The target is an ABM domain-containing protein from Sphingomonadaceae.

Target sequence: MAIGAFVTLTPKVGAAAELLERTVDVIADVRTEPGNLMSVTLRDPDQPEKIFLFEIYRDQAAIAAHKVAAHSVEKGPAVHALFGEPLHTAWFETVDWPEDPRS

Starting nanobody: QVQLQESGGGLVQAGGSLRLSCAASAANFSRYDFGWYRQAPGKERAAAAAATSAGATYAADSVKGRFTISRDNAKNTVYLQMNSLKPEDTAVYYCAAASYSDWLTQYWGQGTQVTVSS

Computed backbone of the complex, before any changes:
């Protein structure tokens, strides 16, 4: 059973474009993690300043690996500096989904 | 918001063991994910082990079976038990933390040196 994450990023006033750019950059690295099955950066037209992520991880060990990945060390501080509010993550368990779309 | 202090490093012979400690000052310690990174001379900092607030653990392939991360919520302390140490394990070891809801690790300790002699 895989684990889903829906992440909401709220930038500082004036920082939305830079936060989006840096988020897209780090998400490319996240997709290289063996335990990351899917990561998608999303916008909500009704909340244009916010950035959303939808991700699926193989299991809890994959999430632990994600938290300590090298790109977190390298790129995390610059991303965190642009947050106007603490980020929020809602966690889910998958019930049904197709095979890993990247395999 | 979170301060991390590592201890327990030192010199040890190959095949030996050490236990590193990371004391965390956090209002809600049980809701934090923790990790241990290491940086060998001339190398980039790399993850060695991690533990989520949900109890899942990770260990890098190079240390799997030899290193065990654990946490004591009553003492606000994270441990790294290092067994069967090799000279290749010589590095500065860093404790790191992120809140449960945080996507990326955001807090770091100052590091503790581990030296494994052959």
């Amino acid at each position: 059973m895989a684990i889903g994450a829906f992440v909401t990023l709220t930038p500082k006033v004036g920082a939305a474009a830079e936060l989006l750019e840096r988020t897209v950059d780090v998400i490319a690295d996240v997709r290289t993690e063996p335990g990351n099955l899917m990561s998608v950066t999303l916008r909500d037209p009704d909340q244009p300043e916010k950035i959303f992520l939808f991700e699926i991880y193989r299991d809890q060990a994959a999430i632990a690996a994600h938290k300590v990945a090298a790109h977190s060390v390298e790129k995390g501080p610059a991303v965190h500096a642009l947050f106007g509010e603490p980020l929020h993550t809602a966690w889910f368990e998958t019930v049904d989904w197709p095979e890993d779309p990247r395999s | 918001q979170v301060q991390l202090q590592e201890s327990g490093g030192g010199l040890v012979q190959a095949g030996g063991s050490l236990r590193l400690s990371c004391a965390a000052s956090a209002a809600n310690f049980s809701r934090y994910d923790f990790g241990w990174y290491r940086q060998a001379p001339g190398k980039e900092r790399a993850a060695a082990a991690a533990a989520t607030s949900a109890g899942a653990t990770y260990a890098a392939d190079s240390v799997k079976g030899r290193f065990t991360i654990s946490r004591d919520n009553a003492k606000n302390t994270v441990y790294l038990q290092m067994n069967s140490l090799k000279p290749e394990d010589t590095a500065v070891y860093y404790c790191a933390a992120a809140s449960y809801s945080d996507w990326l690790t955001q807090y770091w300790g100052q590091g503790t040196q581990v030296t494994v002699s052959s």

Every structure here is a prediction, and every verdict on binding is computed from those models rather than measured.

The first round makes G35D + T52I, in CDR1 and CDR2 (numbered sequentially along the chain), and the variant ranks worse than the starting design. Neither molecule docks convincingly, so there are no reliable contacts to explain the drop. The starting design remains the baseline.

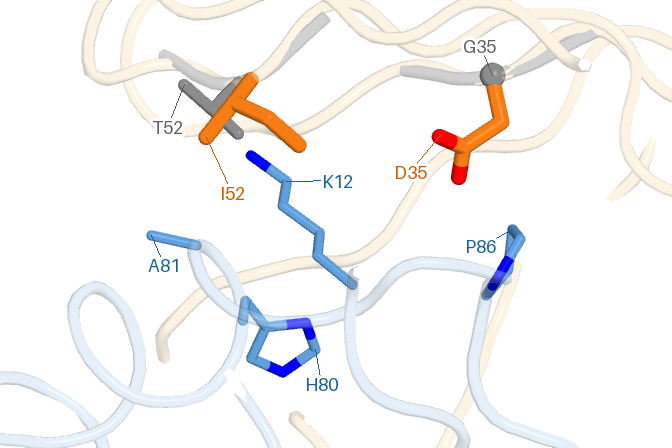
G35D + T52I near target Lys12, His80 and Pro86, with the old binder laid onto the new pose, old side chains gray, new ones orange and target residues blue. These views use one predicted model apiece and draw its polar contacts as dashes; the description keeps to bonds found in a majority of the models.

A56E + D102R also ranks worse. It adds a negative charge to CDR2 and reverses one in CDR3, but the placement of the nanobody is still uncertain, and neither mutation can be singled out. Both are dropped.

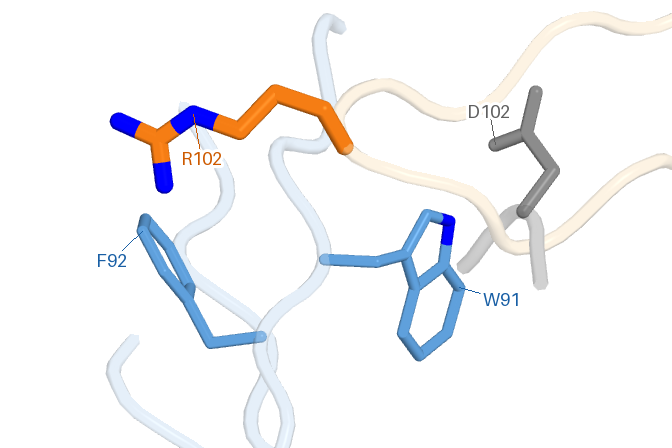
D102R near target Trp91 and Phe92, with the old binder laid onto the new pose.

With A56G alone, the modelled interface improves, and this becomes the baseline. There is now a credible pose, with CDR2 against a target helix and Gly56 just brushing its Gln60, Ala61 and Ala64. Such light contact is unlikely to be the whole benefit. More probably, losing the methyl group lets the loop bend or approach in a way that seats its neighbours.

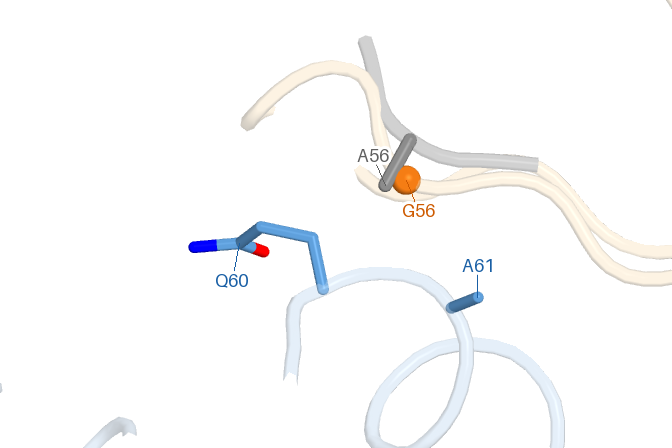
A56G with target Gln60 and Ala61.

Next comes A50F + T57M, and predicted binding is much weaker. In the baseline, the binder's Ala50 sits against target Ala64 and Val68, while Thr57 only grazes Ala61 and Ala64. The variant no longer docks reliably. A phenyl ring may not fit where a methyl already meets the helix, though the methionine could share the blame.

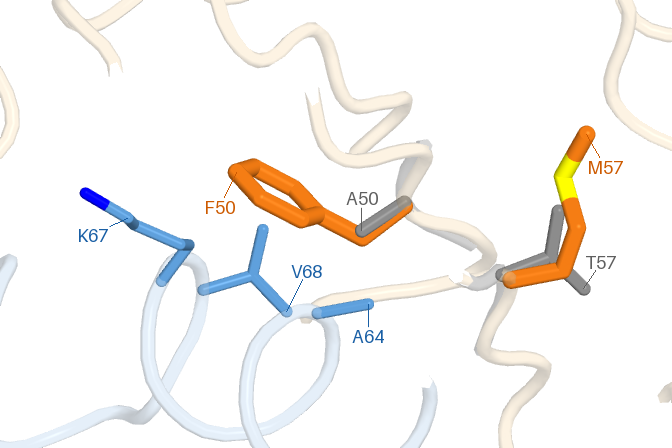
A50F + T57M laid onto the earlier pose, beside target Ala64, Lys67 and Val68.

T52S + L104G ranks far worse. Thr52 in CDR2 had rested on target Ile63 and Ala64, and Leu104 in CDR3 on Ser72 and Gly76. Both mutations remove nonpolar surface, from separate parts of the interface, which may be why the pose becomes uncertain. Their individual costs can't be separated, and neither is kept.

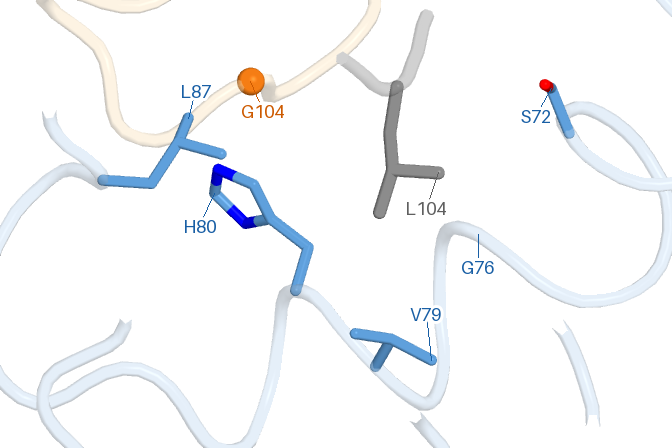
L104G laid onto the earlier pose, with target Ser72, Gly76 and His80.

The modelled interface deteriorates sharply with Y58L. Tyr58 in CDR2 lies across target Ala64, Ala65 and Val68, and with leucine there the model cannot place the nanobody with any assurance. Those small target side chains offer a shallow, nonpolar surface that a flat ring probably covers better than a shorter, branched group. Tyrosine stays.

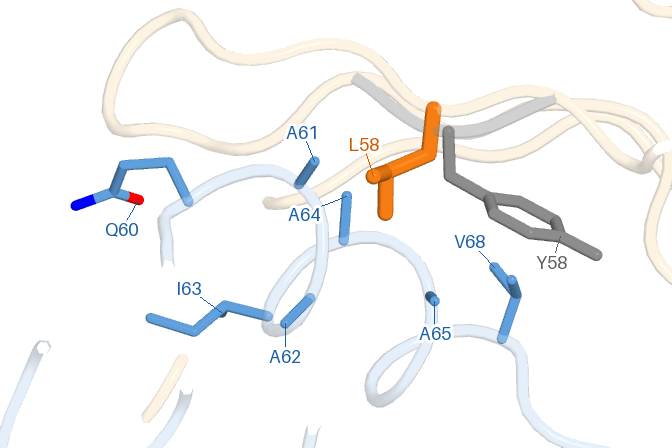
Y58L laid onto the earlier pose, over target Ala64, Ala65 and Val68.

D33E, in CDR1, gives weaker predicted binding and is discarded. Asp33 lies against target Lys67 and forms a salt bridge with it, and Glu33 does the same, so the contacts don't explain the loss. Perhaps the extra methylene adds flexibility or strain where aspartate already reaches.

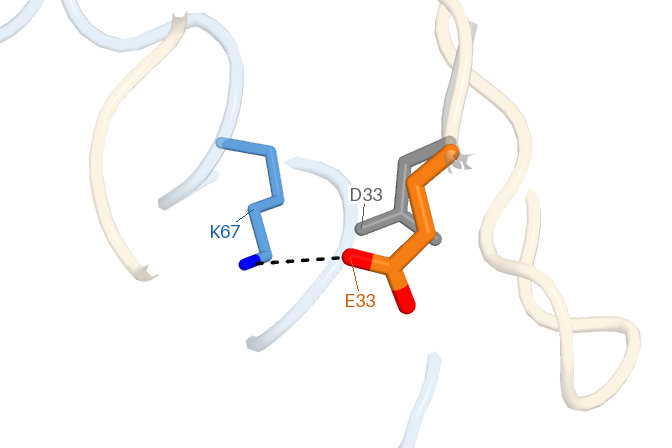
D33E with target Lys67.

A54M + L104Y ranks better and becomes the baseline. Ala54 in CDR2 had hardly reached target Gln60, whereas Met54 extends to the hydrophobic Ile63 and Trp91. In CDR3, Tyr104 keeps the leucine's contact with Gly76 and trades Ser72 for Pro77 and His80, both reasonable partners for an aromatic ring. Either gain could be responsible, and the pair comes out ahead even though the binder's Asp102 loses its hydrogen bond to His80.

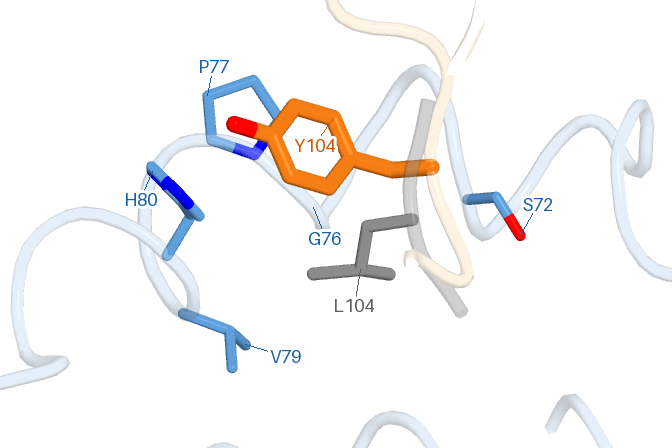
L104Y with target Ser72, Gly76, Pro77 and His80.

Predicted binding is stronger again with T105M, which is carried forward. Thr105 in CDR3 was only just in touch with target Lys67, and methionine lies properly against it. Lysine has a long hydrocarbon stem beneath its charge, and a flexible nonpolar side chain suits that surface. The backbone of the binder's Ser101 also picks up a hydrogen bond to target Thr89, which may contribute.

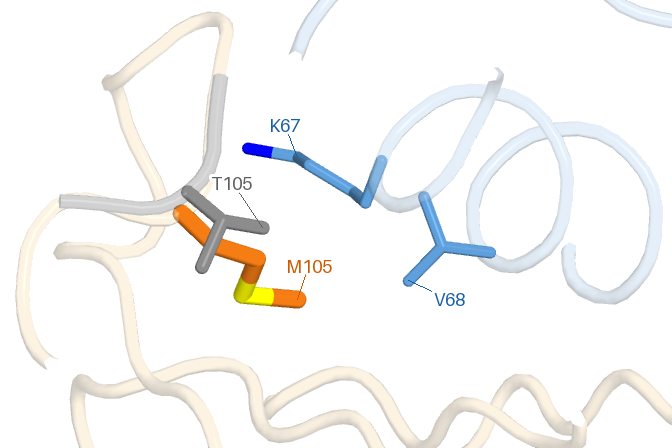
T105M with target Lys67 and Val68.

S101G + D102A improves the modelled interface and gives a new baseline. Ser101 had hydrogen-bonded to the backbone of target Leu87 and, through its own backbone, to Thr89. Gly101 instead pairs with Leu87 main chain to main chain. Asp102's backbone bond to Lys67 goes, and Ala102 sits lightly by His80 and Leu87.

The effects spread along CDR3. The binder's Trp103 gains contact with target Phe83 and a backbone hydrogen bond to Ser72, while Tyr100 loses its bond to Lys67, Gln106 loses its bond to His80, and Tyr104 comes off Ser72. With hydrogen bonds being given up, the benefit probably lies in how the whole loop settles.

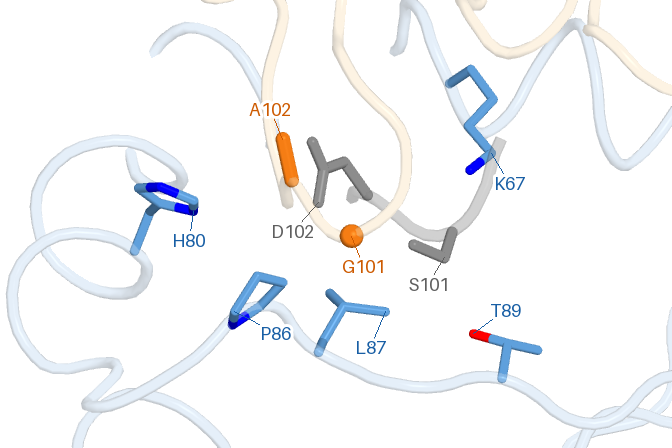
S101G + D102A with target Lys67, His80, Leu87 and Thr89.

G56R + T57I ranks worse and is not kept. Where glycine had skimmed the helix, Arg56 hydrogen-bonds to target Gln60 and lies against Ile63 and Trp91. Ile57 stays as peripheral as the threonine was. However, the binder's Thr52 and Met54 both lose hold of Ile63, so the arginine seems to win its contacts at its neighbours' expense.

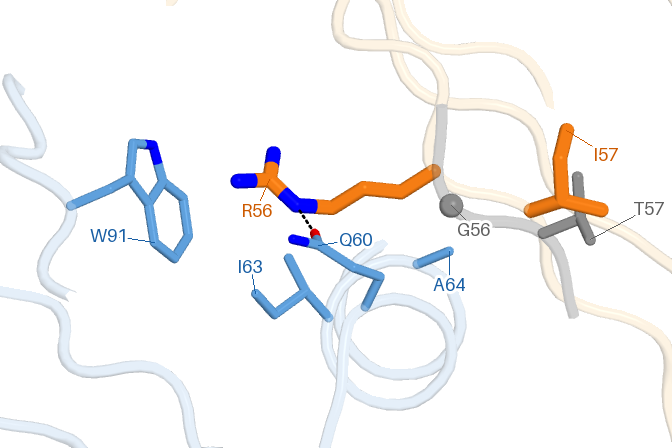
G56R + T57I with target Gln60, Ile63, Ala64 and Trp91.

With T57S + Y58G, predicted binding is far weaker, and the baseline stands. Ser57 makes the same marginal contacts as threonine, but Gly58 can only graze target Ala64 and Val68, which the ring had covered. The binder's framework Tyr37 loses both its packing and its hydrogen bond at Val68, Ala50 leaves Ala64, and Glu44 ends up near the like-charged target Glu74. New hydrogen bonds from Thr52 to target Gln60 and from the Ala102 backbone to Lys67 don't compensate. Given Y58L, the missing ring is the likely cause.

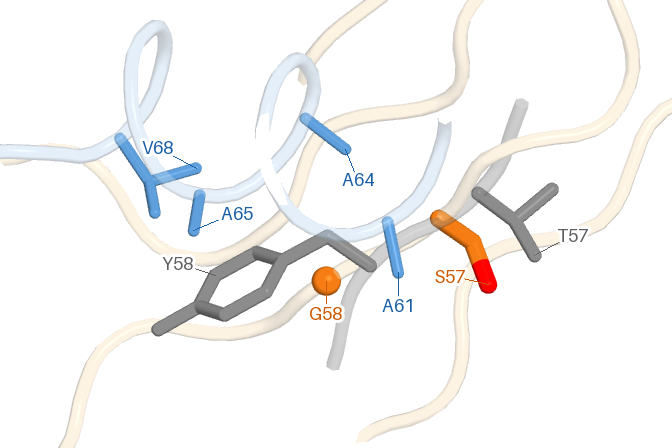
T57S + Y58G with target Ala61, Ala64, Ala65 and Val68.

G56R on its own ranks far worse than the baseline. This time the arginine rests on target Gln60 and forms a salt bridge with Glu93, but Thr52 and Met54 again lose Ile63, and Met54 loses Trp91 too. The ion pair apparently cannot pay for the disrupted hydrophobic packing, and glycine is retained. Why the drop is milder alongside T57I is unclear.

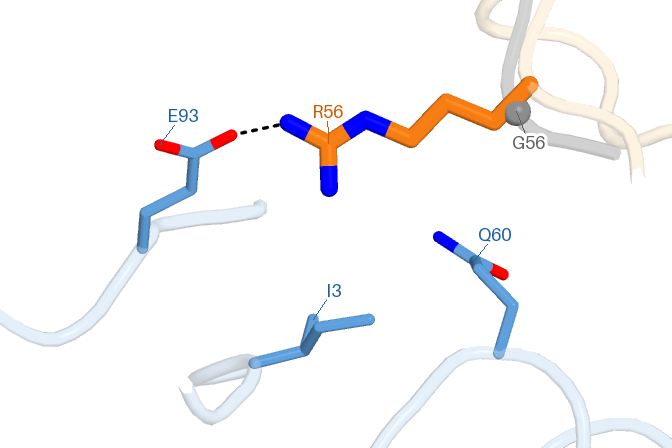
G56R with target Ile3, Gln60 and Glu93, the old binder laid onto the new pose.

G101N + A102S leaves predicted binding about the same. Asn101 replaces the main-chain hydrogen bond to target Leu87 with a packing contact, and Ser102 remains lightly engaged, now near Lys67 as well. The binder's Trp103 slips off target Ile27 and Phe83. This stretch seems to tolerate modest polar side chains, but the baseline is unchanged.

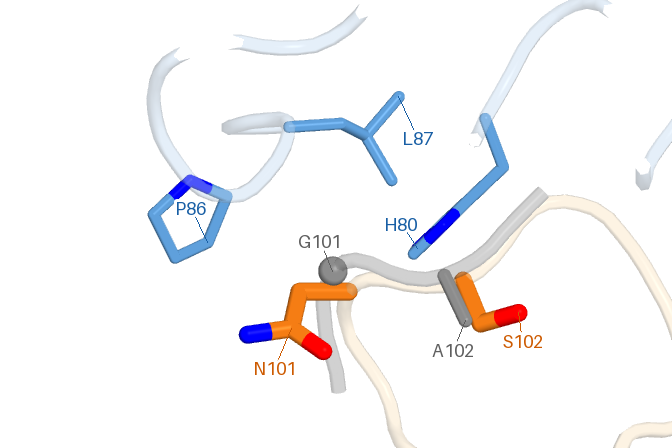
G101N + A102S with target His80, Pro86 and Leu87.

W103T likewise ranks about level and is not adopted. Trp103 reaches into a hydrophobic pocket lined by target Leu9, Val26, Ile27, Leu53, Val79, Phe83 and Leu87, with its backbone bonded to Ser72. Threonine keeps only Phe83 and adds a hydrogen bond to the backbone of Gly76. The contacts don't explain why so much burial is dispensable, though fitting the indole may carry a cost of its own.

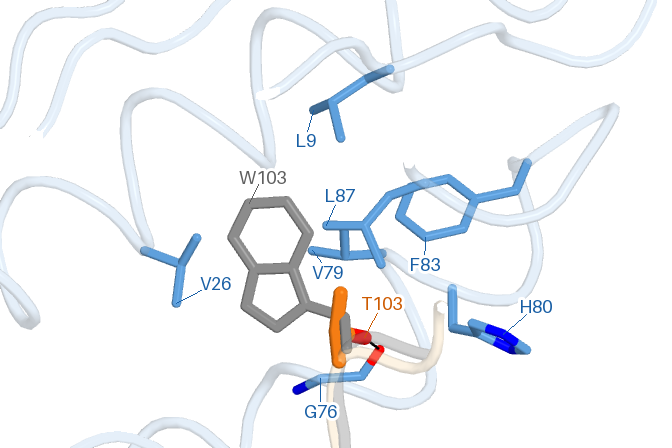
W103T with target Leu9, Val26, Gly76, Phe83 and Leu87.

The modelled interface is also about as good with Y104S. Serine keeps target Gly76 but gives up Pro77 and His80, while the neighbouring Trp103 shifts onto Gly76, losing Ile27 and its bond to Ser72. The tyrosine ring is evidently not essential in this loop, perhaps because the tryptophan partly covers for it. With nothing gained, Tyr104 stays.

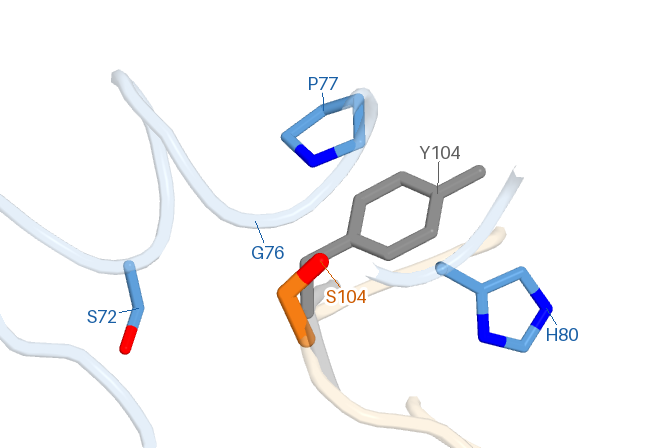
Y104S with target Ser72, Gly76, Pro77 and His80.

Y58W + W103P ranks better and takes over as the baseline. Trp58 covers target Ala64, Ala65 and Val68 as tyrosine did, and extends to Ala61. Pro103 gives up the depths of the pocket and the Ser72 bond, sitting instead against His80, Phe83 and Leu87. The binder's Tyr104 regains Ser72, and framework Trp108 meets target Val73. A broader ring on the helix and a stiffer CDR3 are both plausible benefits, but neither mutation is tested alone.

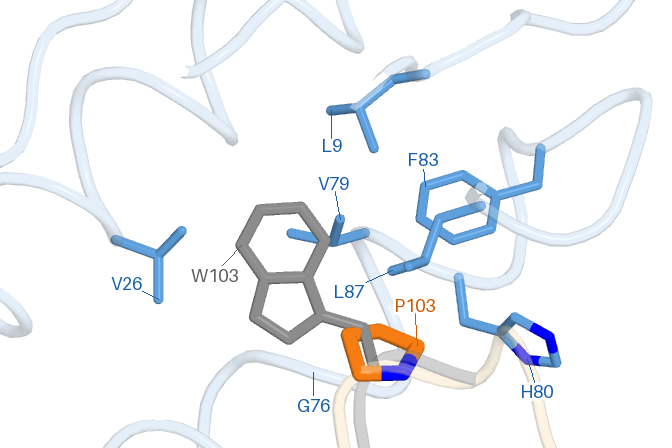
W103P with target Leu9, Val26, His80, Phe83 and Leu87.

Y104I makes predicted binding weaker and is rejected. Isoleucine still meets target Gly76, Pro77 and His80, but it misses Ser72, and the binder's Trp108 comes away from Val73. Since serine was tolerated here earlier, size alone is a poor explanation. The ring may matter more once Trp103 is gone, or a β-branched residue may sit awkwardly after proline.

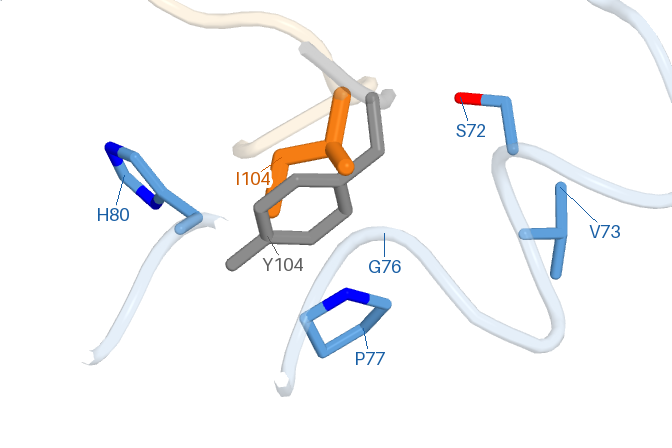
Y104I with target Ser72, Val73, Gly76, Pro77 and His80.

The best design overall is therefore the one made by Y58W + W103P. It carries A54M + A56G + Y58W + S101G + D102A + W103P + L104Y + T105M, ranks far better than the start and has a confidently predicted interface.

Its sequence is: QVQLQESGGGLVQAGGSLRLSCAASAANFSRYDFGWYRQAPGKERAAAAAATSMGGTWAADSVKGRFTISRDNAKNTVYLQMNSLKPEDTAVYYCAAASYGAPYMQYWGQGTQVTVSS

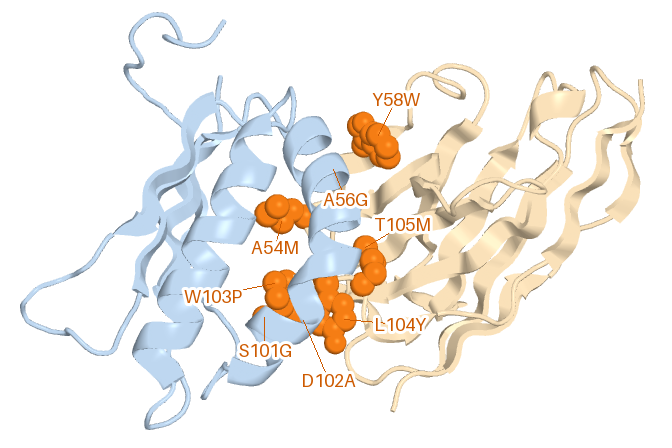
The whole final complex, with the target pale blue, the binder pale orange and side chains that differ from the start as orange spheres.

What the predictions favor against this target is close, largely nonpolar coverage of the helical surface from Ala61 to His80. The clearest preference is for a broad aromatic at binder position 58, lying over target Ala64, Ala65 and Val68. Around it, the best model has small residues at 47 and 50, Tyr37 bonded to the backbone of target Val68, and Thr52 and Met54 on target Ile63, with the methionine also reaching Trp91. Glycine at 56 appears to let that arrangement form. Target Lys67 is best met by an aspartate at binder 33 for its charge and a methionine at 105 for packing.

CDR3 is more forgiving. The favored loop has small residues at 101 and 102, a main-chain bond to target Leu87, and Pro103 against His80, Phe83 and Leu87, with no need to fill the deeper pocket. Beside that proline, tyrosine at 104 spans target Ser72 to His80, while the binder's Trp108 rests on Val73.

The predictions argue against shrinking the ring at 58, putting arginine at 56, lengthening Asp33 or placing isoleucine after Pro103. Less certainly, since these come from paired mutations, they discourage bulk at 50 and stripping 52 and 104 together. A new salt bridge or hydrogen bond is a poor trade here when it displaces packing on the target's Ile63 or Val68.